# Tuning a minibinder for a bacterial sulfur carrier protein

A binder has little to grip where a protein offers mostly backbone. The site considered here, on a bacterial molybdopterin synthase sulfur carrier subunit, includes a glycine-rich C-terminal tail, exposed hydrophobic side chains and a short helix bearing both positive and negative charge. The chemical problem was to satisfy these different surfaces with one 94-residue minibinder.

Target sequence: MGRQHAPRAHRRRARARGGLVAVLRLFASAREAAGTARDEIPGGTVDAVLDVARQRYGDGFAAVLDTCRVWVNGEPADGGDAVGADDEVAVLPPVSGGA

Starting binder sequence: DPVINVKELLELIKRRIREVLEKGEDKYVNLLLSPDSFRRISREATLEELAEKIKAAAAEVTKYSVIVEYAILGPAPPPGGGPGMIVYITILLN

Here is the predicted structure of the unmutated complex.
């Protein structure tokens, strides 16, 4: 509550220089297993992004991820597909029910 | 596979809620609307209006409150065309 703003007017965050990052979006049980709905993860490929996610969120998330479909920018994706800045990797748990 | 209107979507959602409650292990109902289904739904309701209708439909089959979230997937719709987007709907039984 008492955090004042003032001491460091010149703090620059060099975050944009960390290379290509993709936005990871997590829904439903994947969100619950990860404890977050969104993250920024260094990219390269879909598989690289997902490997970092497994490391960050642990084995419970990894198990949920194995049941999920993965989409990039709203299109189904393969593990080798390239991802980078401005790309969105969505982890979608299975659709409920049948019929 | 495509839902043809809001009424049919709400009946599907109620059926899925009953199934989830019967099994007792899940608290989510997840659905995917194809671009064609979303286009048809969009003619009847905005996503905000649809969320209110989903909450009202859920109240018919459960005393749990529900939280509705959407993910809009896919490219922006083409000019003059219908939606090229897929809508992922997640309903949390709370």
């Amino acid at each position: 509550m008492g955090r004042q703003h003032a001491p460091r007017a010149h703090r620059r965050r060099a975050r944009a220089r960390g290379g290509l990052v993709a936005v990871l979006r997590l829904f439903a049980s994947a969100r619950e297993a990860a404890g977050t709905a969104r993250d920024e993860i260094p990219g390269g490929t879909v598989d690289a992004v997902l490997d970092v996610a497994r490391q960050r969120y642990g084995d419970g998330f990894a198990a949920v991820l194995d049941t999920c479909r993965v989409w990039v920018n709203g299109e189904p994706a393969d593990g080798g597909d390239a991802v980078g800045a401005d790309d969105e990797v969505a982890v979608l748990p299975p659709v409920s029910g049948g019929a | 596979d495509p839902v043809i209107n809001v009424k049919e979507l709400l009946e599907l959602i109620k059926r899925r809620i009953r199934e989830v409650l019967e099994k007792g292990e899940d608290k989510y109902v997840n659905l995917l609307l194809s671009p064609d289904s979303f286009r048809r739904i969009s003619r009847e309701a905005t996503l905000e209006e649809l969320a209110e209708k989903i909450k009202a439909a859920a109240a018919e089959v459960t005393k749990y409150s529900v939280i509705v979230e959407y993910a809009i997937l896919g490219p922006a719709p083409p000019p003059g065309g219908g939606p090229g987007m897929i809508v992922y709907i997640t309903i949390l039984l709370n």

All structures and binding outcomes described here were computed rather than measured. Each variant was built on, and compared with, the best design so far, called the baseline. Mutations always refer to the binder, and target residues are marked as such.

## Variant 1

Arg16Glu/Tyr28Leu/Tyr88Phe ranked far lower than the starting design. Arg16, in the first helix, had hydrogen-bonded to the backbone of target Ser96, while Tyr28, in the first strand, lay against target Ala28 and Ser29. Tyr88, in the third strand, had covered target Phe27 and Leu92 and bonded to the backbone of target Pro93. Phenylalanine lacks the hydroxyl for that bond, but the variant could not be placed reliably, so the cause remained uncertain.

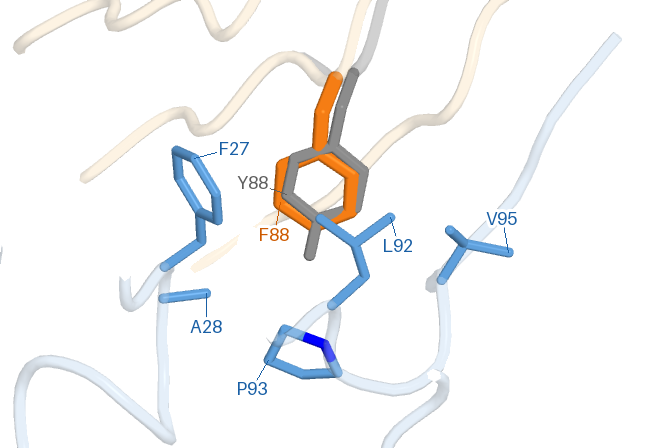
Tyr88Phe near target Phe27, Leu92 and Pro93, with the old side chain gray, the new one orange and target residues blue. In every panel, a dashed line is a polar contact in that particular model; the text follows the consensus of the predictions, so the two can differ.

## Variant 2

Asn30Glu/Leu73His/Tyr88Lys was predicted to be highly damaging and gave no dependable binding mode. Asn30, in the first strand, had hydrogen-bonded to target Pro94 and Ser96, while Leu73, in the second, grazed target Gly74 and Leu92. Glutamate cannot donate a side-chain hydrogen bond as asparagine can, and lysine probably suited the hydrophobic surroundings of position 88 poorly.

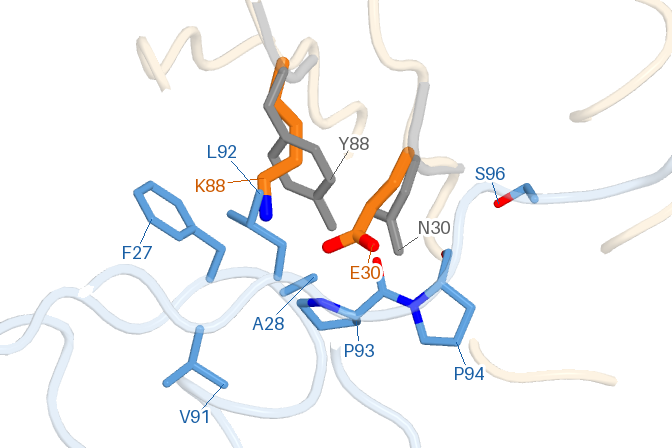
Asn30Glu/Tyr88Lys overlaid on the baseline pose, near target Phe27, Pro94 and Ser96.

## Variant 3

Tyr28Gly/Tyr88Arg ranked much worse, with its position on the target unresolved. Glycine removed the ring beside target Ala28 and Ser29 and may have loosened the strand. Arginine can donate hydrogen bonds, but its charge was a likely liability beside target Phe27 and Leu92.

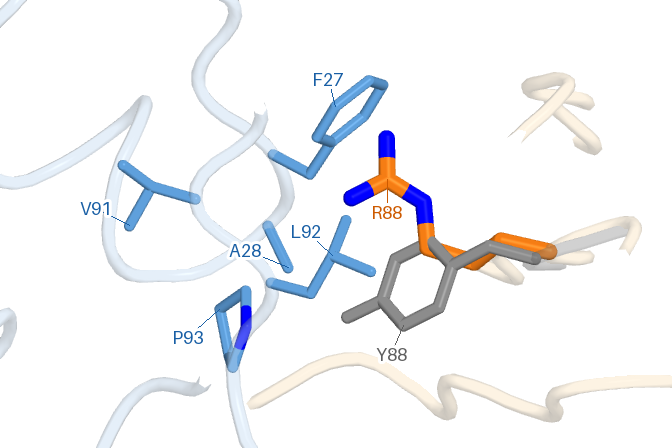
Tyr88Arg overlaid on the baseline pose, near target Phe27, Leu92 and Pro93.

## Variant 4

Ala76Ser/Gly84Met was predicted to be tolerated, ranking about level with the baseline. Neither position 76, in a loop, nor position 84, in the third strand, touched the target consistently before or after, which may explain the indifference. The pair was not carried forward.

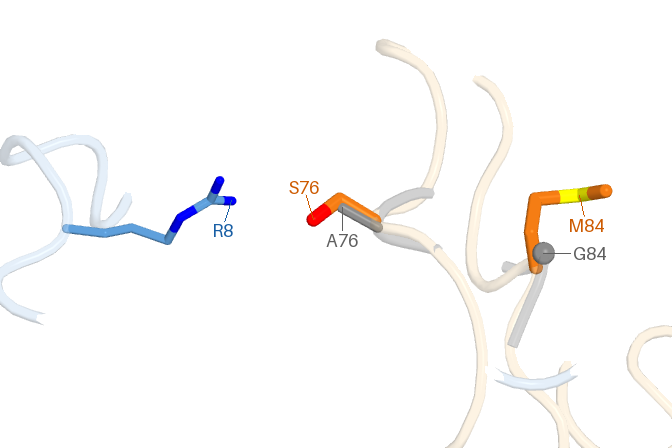
Ala76Ser/Gly84Met with target Arg8, the old binder overlaid on the new pose.

## Variant 5

For Glu19Val/Lys27Leu, the prediction was severe harm, and no convincing complex emerged. Glu19, in the first helix, had only brushed target Gly97, but the loop residue Lys27 had formed a salt bridge with target Glu32. Leucine cannot pair with a carboxylate, making this the more obvious suspect.

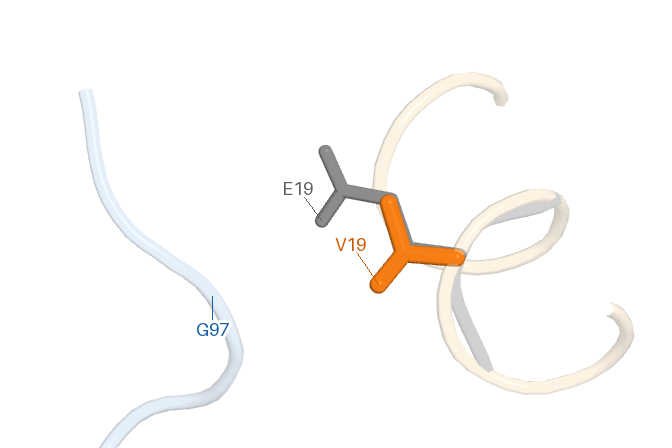
Glu19Val overlaid on the baseline pose, near target Gly97.

## Variant 6

Leu73Arg/Ile86Phe ranked far lower and lacked a trustworthy pose. Ile86, in the third strand, had rested on target Trp71. Phenylalanine preserved the hydrophobicity but may have been too bulky, while arginine at position 73 would have brought charge toward target Leu92.

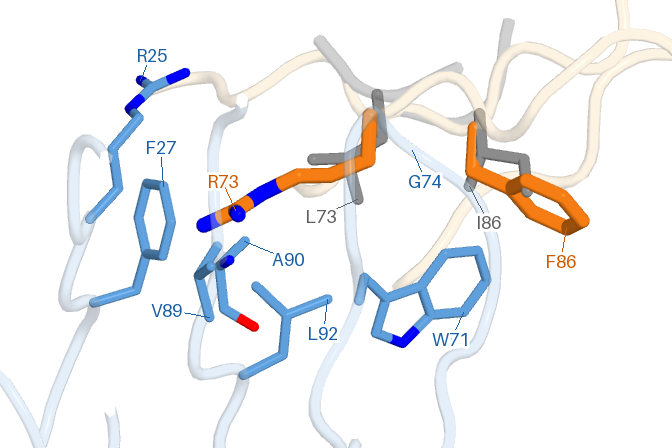
Leu73Arg/Ile86Phe overlaid on the baseline pose, near target Trp71, Gly74 and Leu92.

## Variant 7

Tyr88Leu/Thr90Ile was predicted to be very harmful, leaving the docking uncertain. Leucine offered neither the broad ring that had covered target Phe27 nor a donor for target Pro93. Thr90, on the same strand and only just reaching target Ala28, also lost its hydroxyl. Hydrophobicity alone appeared insufficient here.

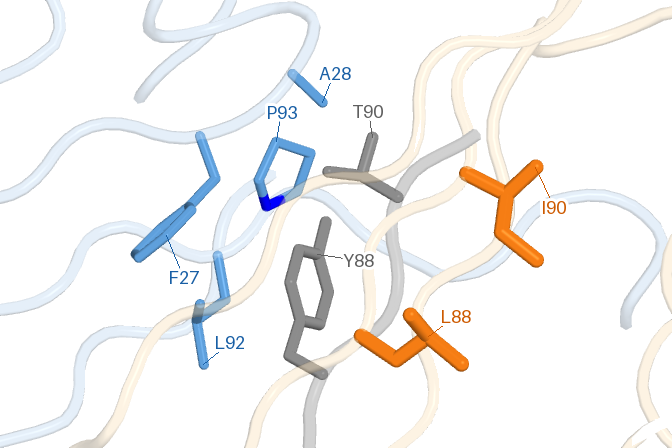
Tyr88Leu/Thr90Ile near target Phe27, Ala28, Leu92 and Pro93.

## Variant 8

Arg16Ser/Asn30Arg/Glu69Trp ranked much worse, with no settled placement. Glu69, in the second strand, had formed a salt bridge with target Arg31, which bulky, neutral tryptophan could not maintain. Both other mutations altered residues that had bonded to the target's tail, so the blame could not be assigned.

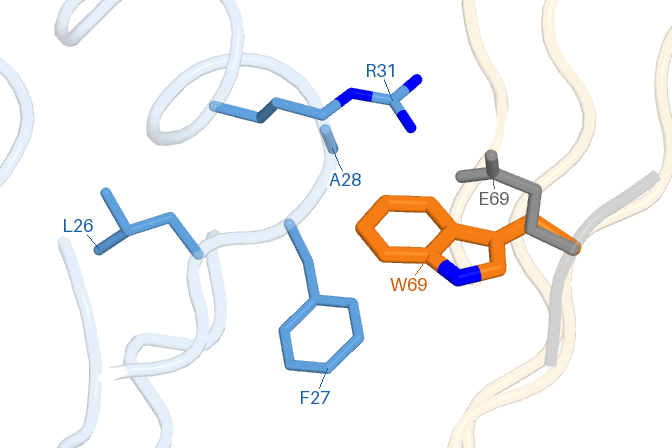
Glu69Trp overlaid on the baseline pose, near target Phe27, Ala28 and Arg31.

## Variant 9

A large drop in rank followed Leu32Trp/Glu69Leu/Leu73Ala, and the modelled complex was unreliable. Leu32, in the first strand, had lightly touched target Val95, where tryptophan might have crowded the tail. Leucine at position 69 removed the counter-charge for target Arg31, and alanine at 73 shortened the reach toward target Leu92.

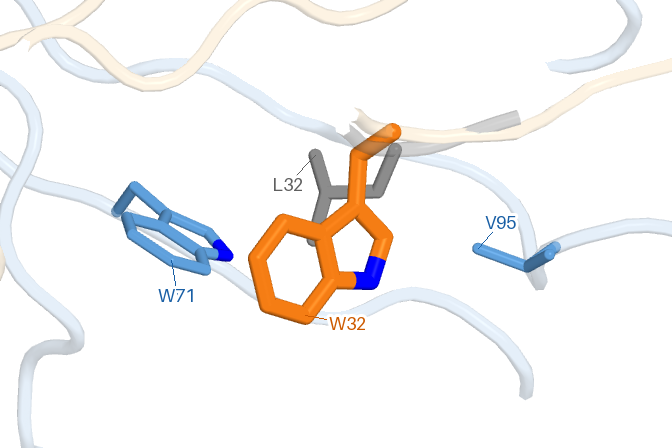
Leu32Trp overlaid on the baseline pose, near target Trp71 and Val95.

## Variant 10

Val29Leu/Leu73Tyr/Tyr88Phe was predicted to be strongly damaging, with no credible pose. Val29, in the first strand, and Leu73 had made only marginal contact, with target Ser96 and with target Gly74 and Leu92 respectively, and both grew larger. As in variant 1, the lost Tyr88 hydroxyl was a plausible cause, though not an isolated one.

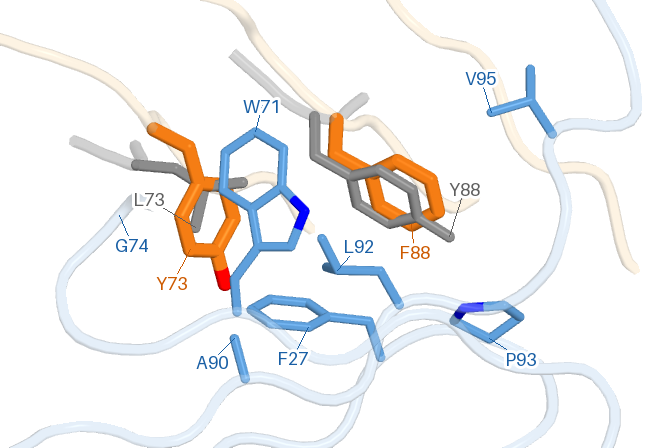
Tyr88Phe/Leu73Tyr near target Phe27, Trp71, Leu92 and Pro93.

## Variant 11

Glu19Asp/Asn30Asp ranked far worse and could not be docked with confidence. The first mutation merely shortened an acid at the edge of target Gly97. The second kept asparagine's shape but exchanged its amide for a carboxylate, which would be expected to repel the backbone carbonyl of target Pro94 instead of bonding to it.

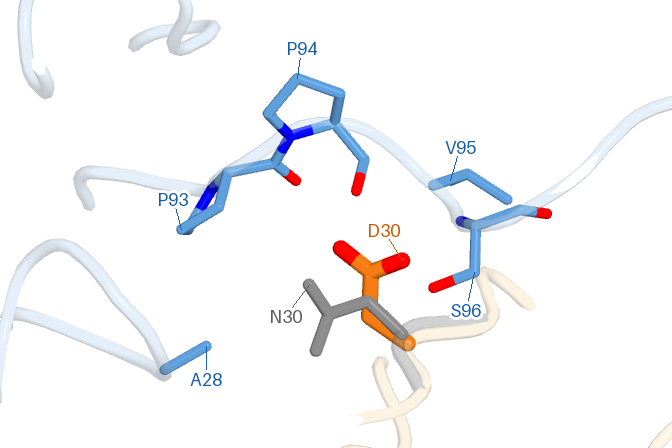
Asn30Asp overlaid on the baseline pose, near target Pro94, Val95 and Ser96.

## Variant 12

The combination Glu19Gln/Tyr28Leu/Glu69Leu was predicted to be very harmful, and its orientation was undetermined. Besides neutralizing the peripheral Glu19, it removed the ring against target Ala28 and Ser29 and the acid paired with target Arg31. Together these losses probably weakened the hold on the target's short helix.

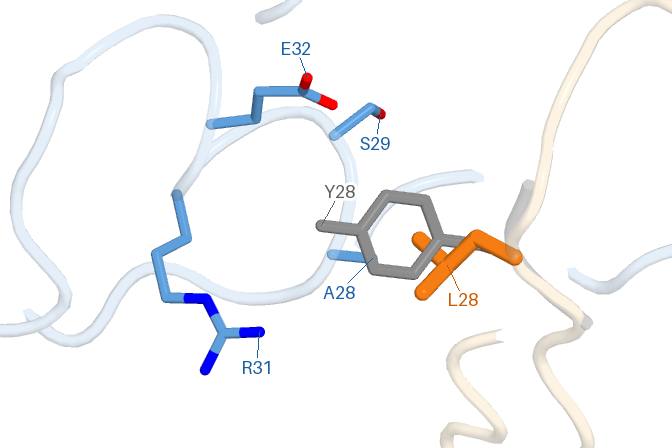
Tyr28Leu overlaid on the baseline pose, near target Ala28, Ser29, Arg31 and Glu32.

## Variant 13

Arg16Asn/Glu69Met/Leu73Glu ranked much lower, without a well-defined complex. Asparagine shortened the side chain that had reached target Ser96, methionine could not sustain the salt bridge to target Arg31, and glutamate placed charge near target Leu92. Any of these might have contributed.

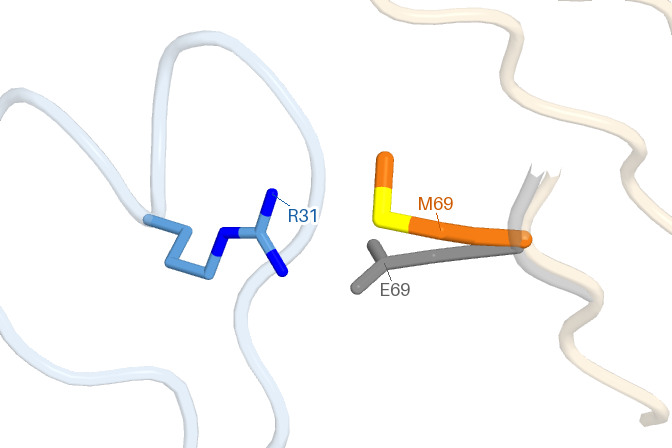
Glu69Met overlaid on the baseline pose, near target Arg31.

## Variant 14

Heavy damage was predicted for Asn30Ala/Leu73Gln/Tyr88Gly, whose placement was doubtful. It removed the side chains that had bonded to the backbone of target Pro93 and Pro94 and made position 73 polar. Target Phe27 and Leu92 would presumably have lost much of their cover.

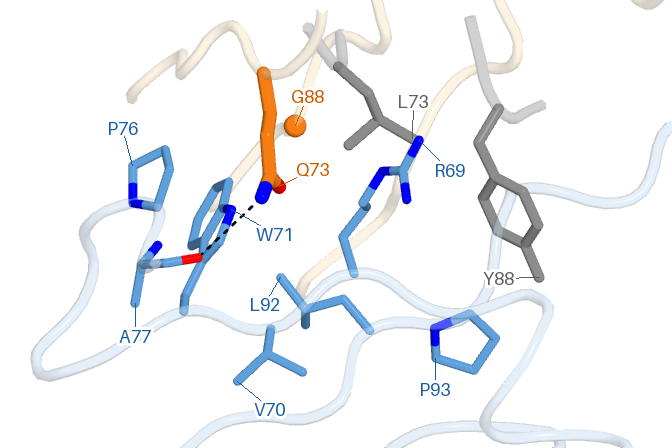
Leu73Gln/Tyr88Gly near target Trp71, Leu92 and Pro93.

## Variant 15

Leu31Ile/Tyr88Ile ranked far worse and yielded no reliable arrangement. Leu31, in the first strand, had only skimmed target Val95, and its replacement was conservative. The likelier cause was isoleucine at position 88, which could reproduce neither tyrosine's flat surface nor its bond to target Pro93.

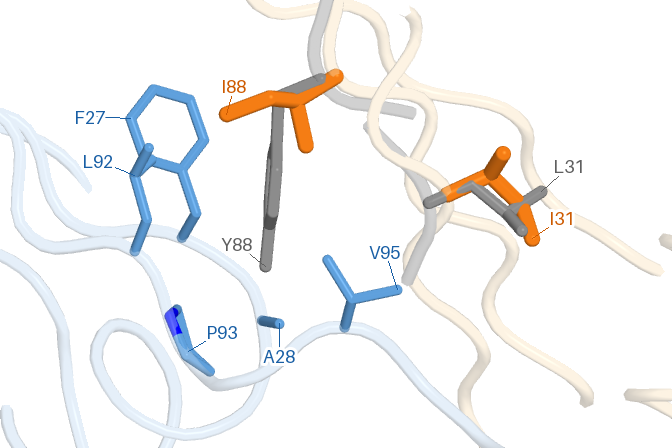
Tyr88Ile/Leu31Ile overlaid on the baseline pose, near target Phe27, Pro93 and Val95.

## Variant 16

Arg16Asn/Tyr70Phe was predicted to be advantageous and became the baseline. Asn16 still touched target Ser96 but gave up arginine's hydrogen bond and its contact with target Gly97. Position 70, in the second strand, had no lasting target contact either way. Elsewhere, Leu31 gained packing against target Gly97, and Leu32 met target Trp71 and formed a backbone hydrogen bond with target Ala99.

The smaller residue at position 16 may have let the tail settle along the first strand, although Tyr70Phe could have helped indirectly. In hindsight, the other mutations of variant 13 were the likelier source of its fall.

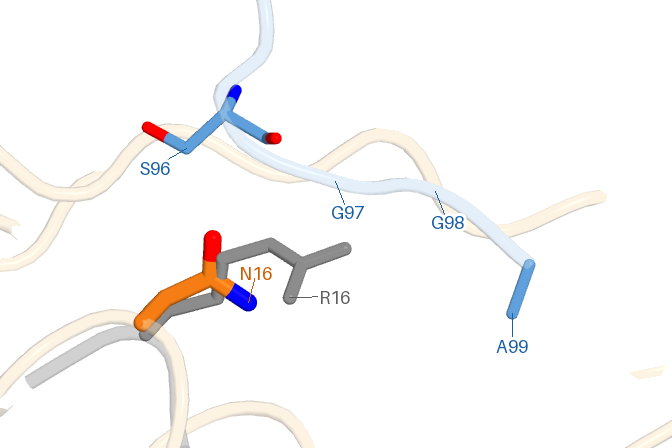
Arg16Asn beside the target's tail, Ser96 to Ala99.

## Variant 17

Arg40Glu/Glu69Met/Ala71Leu ranked far lower than the new baseline and had no clear binding mode. Arg40, in the second helix, had made no consistent target contact. Methionine again removed the partner for target Arg31, while leucine may have overfilled the space where Ala71, in the second strand, had met target Phe27.

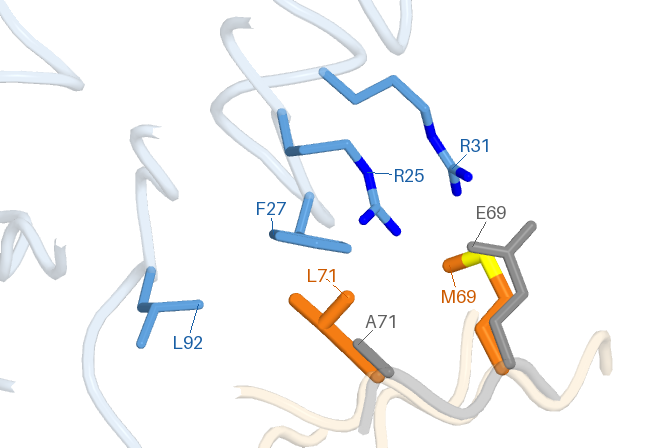
Ala71Leu/Glu69Met overlaid on the baseline pose, near target Phe27 and Arg31.

## Variant 18

Ser65Pro/Pro83Gln/Gly84Met was predicted to be very helpful and was adopted as the baseline. Loop positions 65 and 83 stayed clear of steady contact, and Met84 only grazed target Trp71, yet the pose shifted. Asn30 and Leu32 gained backbone hydrogen bonds with target Gly97, and Tyr28 came to rest against target Glu32. In exchange, Asn16 left target Ser96, Leu32 left target Trp71, and Tyr28 lost a bond to the backbone of target Ala28.

The mutated residues' own contacts did not explain the gain. Moving prolines and replacing a glycine may have reshaped the scaffold to favor strand pairing with the tail. Gly84Met had brought no benefit in variant 4, so it probably did not act alone.

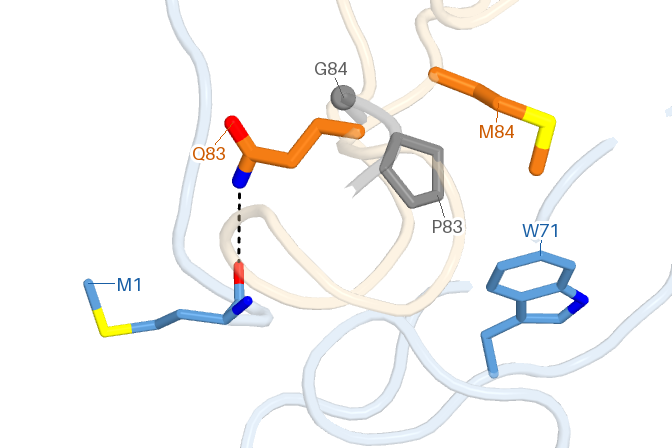
Gly84Met/Pro83Gln with target Met1 and Trp71, the old binder overlaid on the new pose.

## Variant 19

Asn30Arg/Leu32Phe/Ile86Leu ranked much worse and was not kept. Backbone pairing with the tail survived, as did the bond from position 30 to target Pro94. Arg30 and Leu86 even added packing, against target Val95 and Leu92 respectively. However, one of position 30's links to target Ser96 disappeared, Phe32 lost leucine's contact with target Val95, and binder Ile4 parted from target Ala99. The larger side chains may have disturbed the tail's seating, though these modest changes did not fully explain so large a fall.

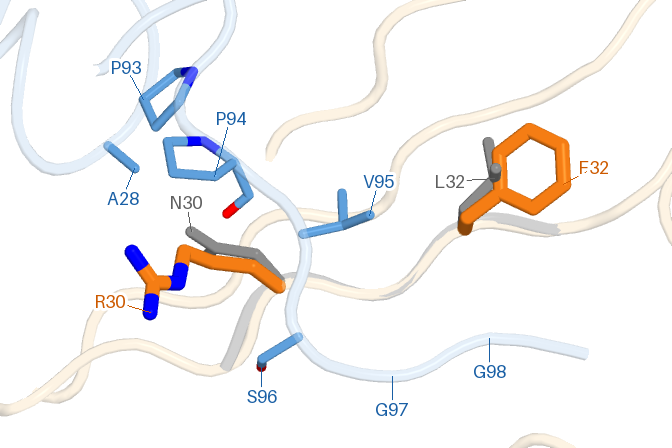
Asn30Arg/Leu32Phe along the target's tail, Pro93 to Gly98.

## The resulting design

The best design was variant 18, carrying Arg16Asn/Ser65Pro/Tyr70Phe/Pro83Gln/Gly84Met. It ranked far higher than the start, with a confidently predicted interface.

Final binder sequence: DPVINVKELLELIKRNIREVLEKGEDKYVNLLLSPDSFRRISREATLEELAEKIKAAAAEVTKYPVIVEFAILGPAPPPGGGQMMIVYITILLN

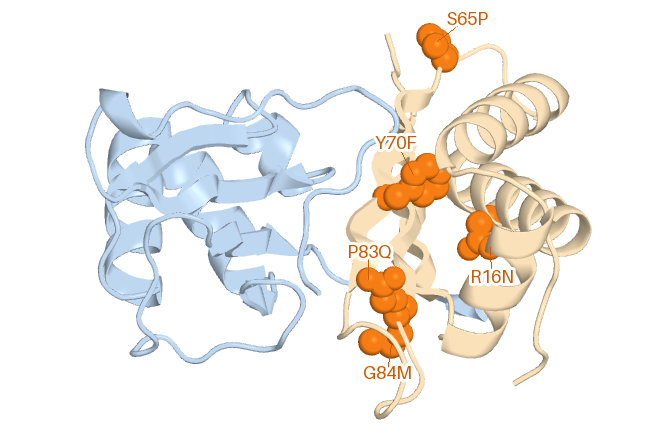
The final complex, with the target pale blue, the binder pale orange and side chains that differ from the start as orange spheres.

## What the predictions favor against this target

The predictions favored a binder strand that paired with the target's tail. Asn30 and Leu32 made backbone bonds along target Ser96, Gly97 and Ala99, supported by Ser34 and Ser37 at the tip. A compact amide suited position 30, beside target Pro94, and leucines suited positions 31 and 32.

On the hydrophobic patch, the preferred residue was Tyr88, whose ring covered target Phe27 and Leu92 while its hydroxyl reached target Pro93. Around it sat a small Ala71 against target Phe27, Leu73 against target Trp71 and Leu92, and Ile86 against target Val95. At the target's helix, complementary charge was favored: Glu69, aided by Thr90, faced target Arg31, while Lys27 and Tyr28 engaged target Glu32.

The predictions argued against replacing Tyr88, removing either salt bridge, putting an acid at position 30, or adding bulk or charge to the close-packed positions. These mutations always came in combination, so their individual costs remained inferences. The predicted gains came from keeping those anchors and changing residues at or beyond the rim of the interface.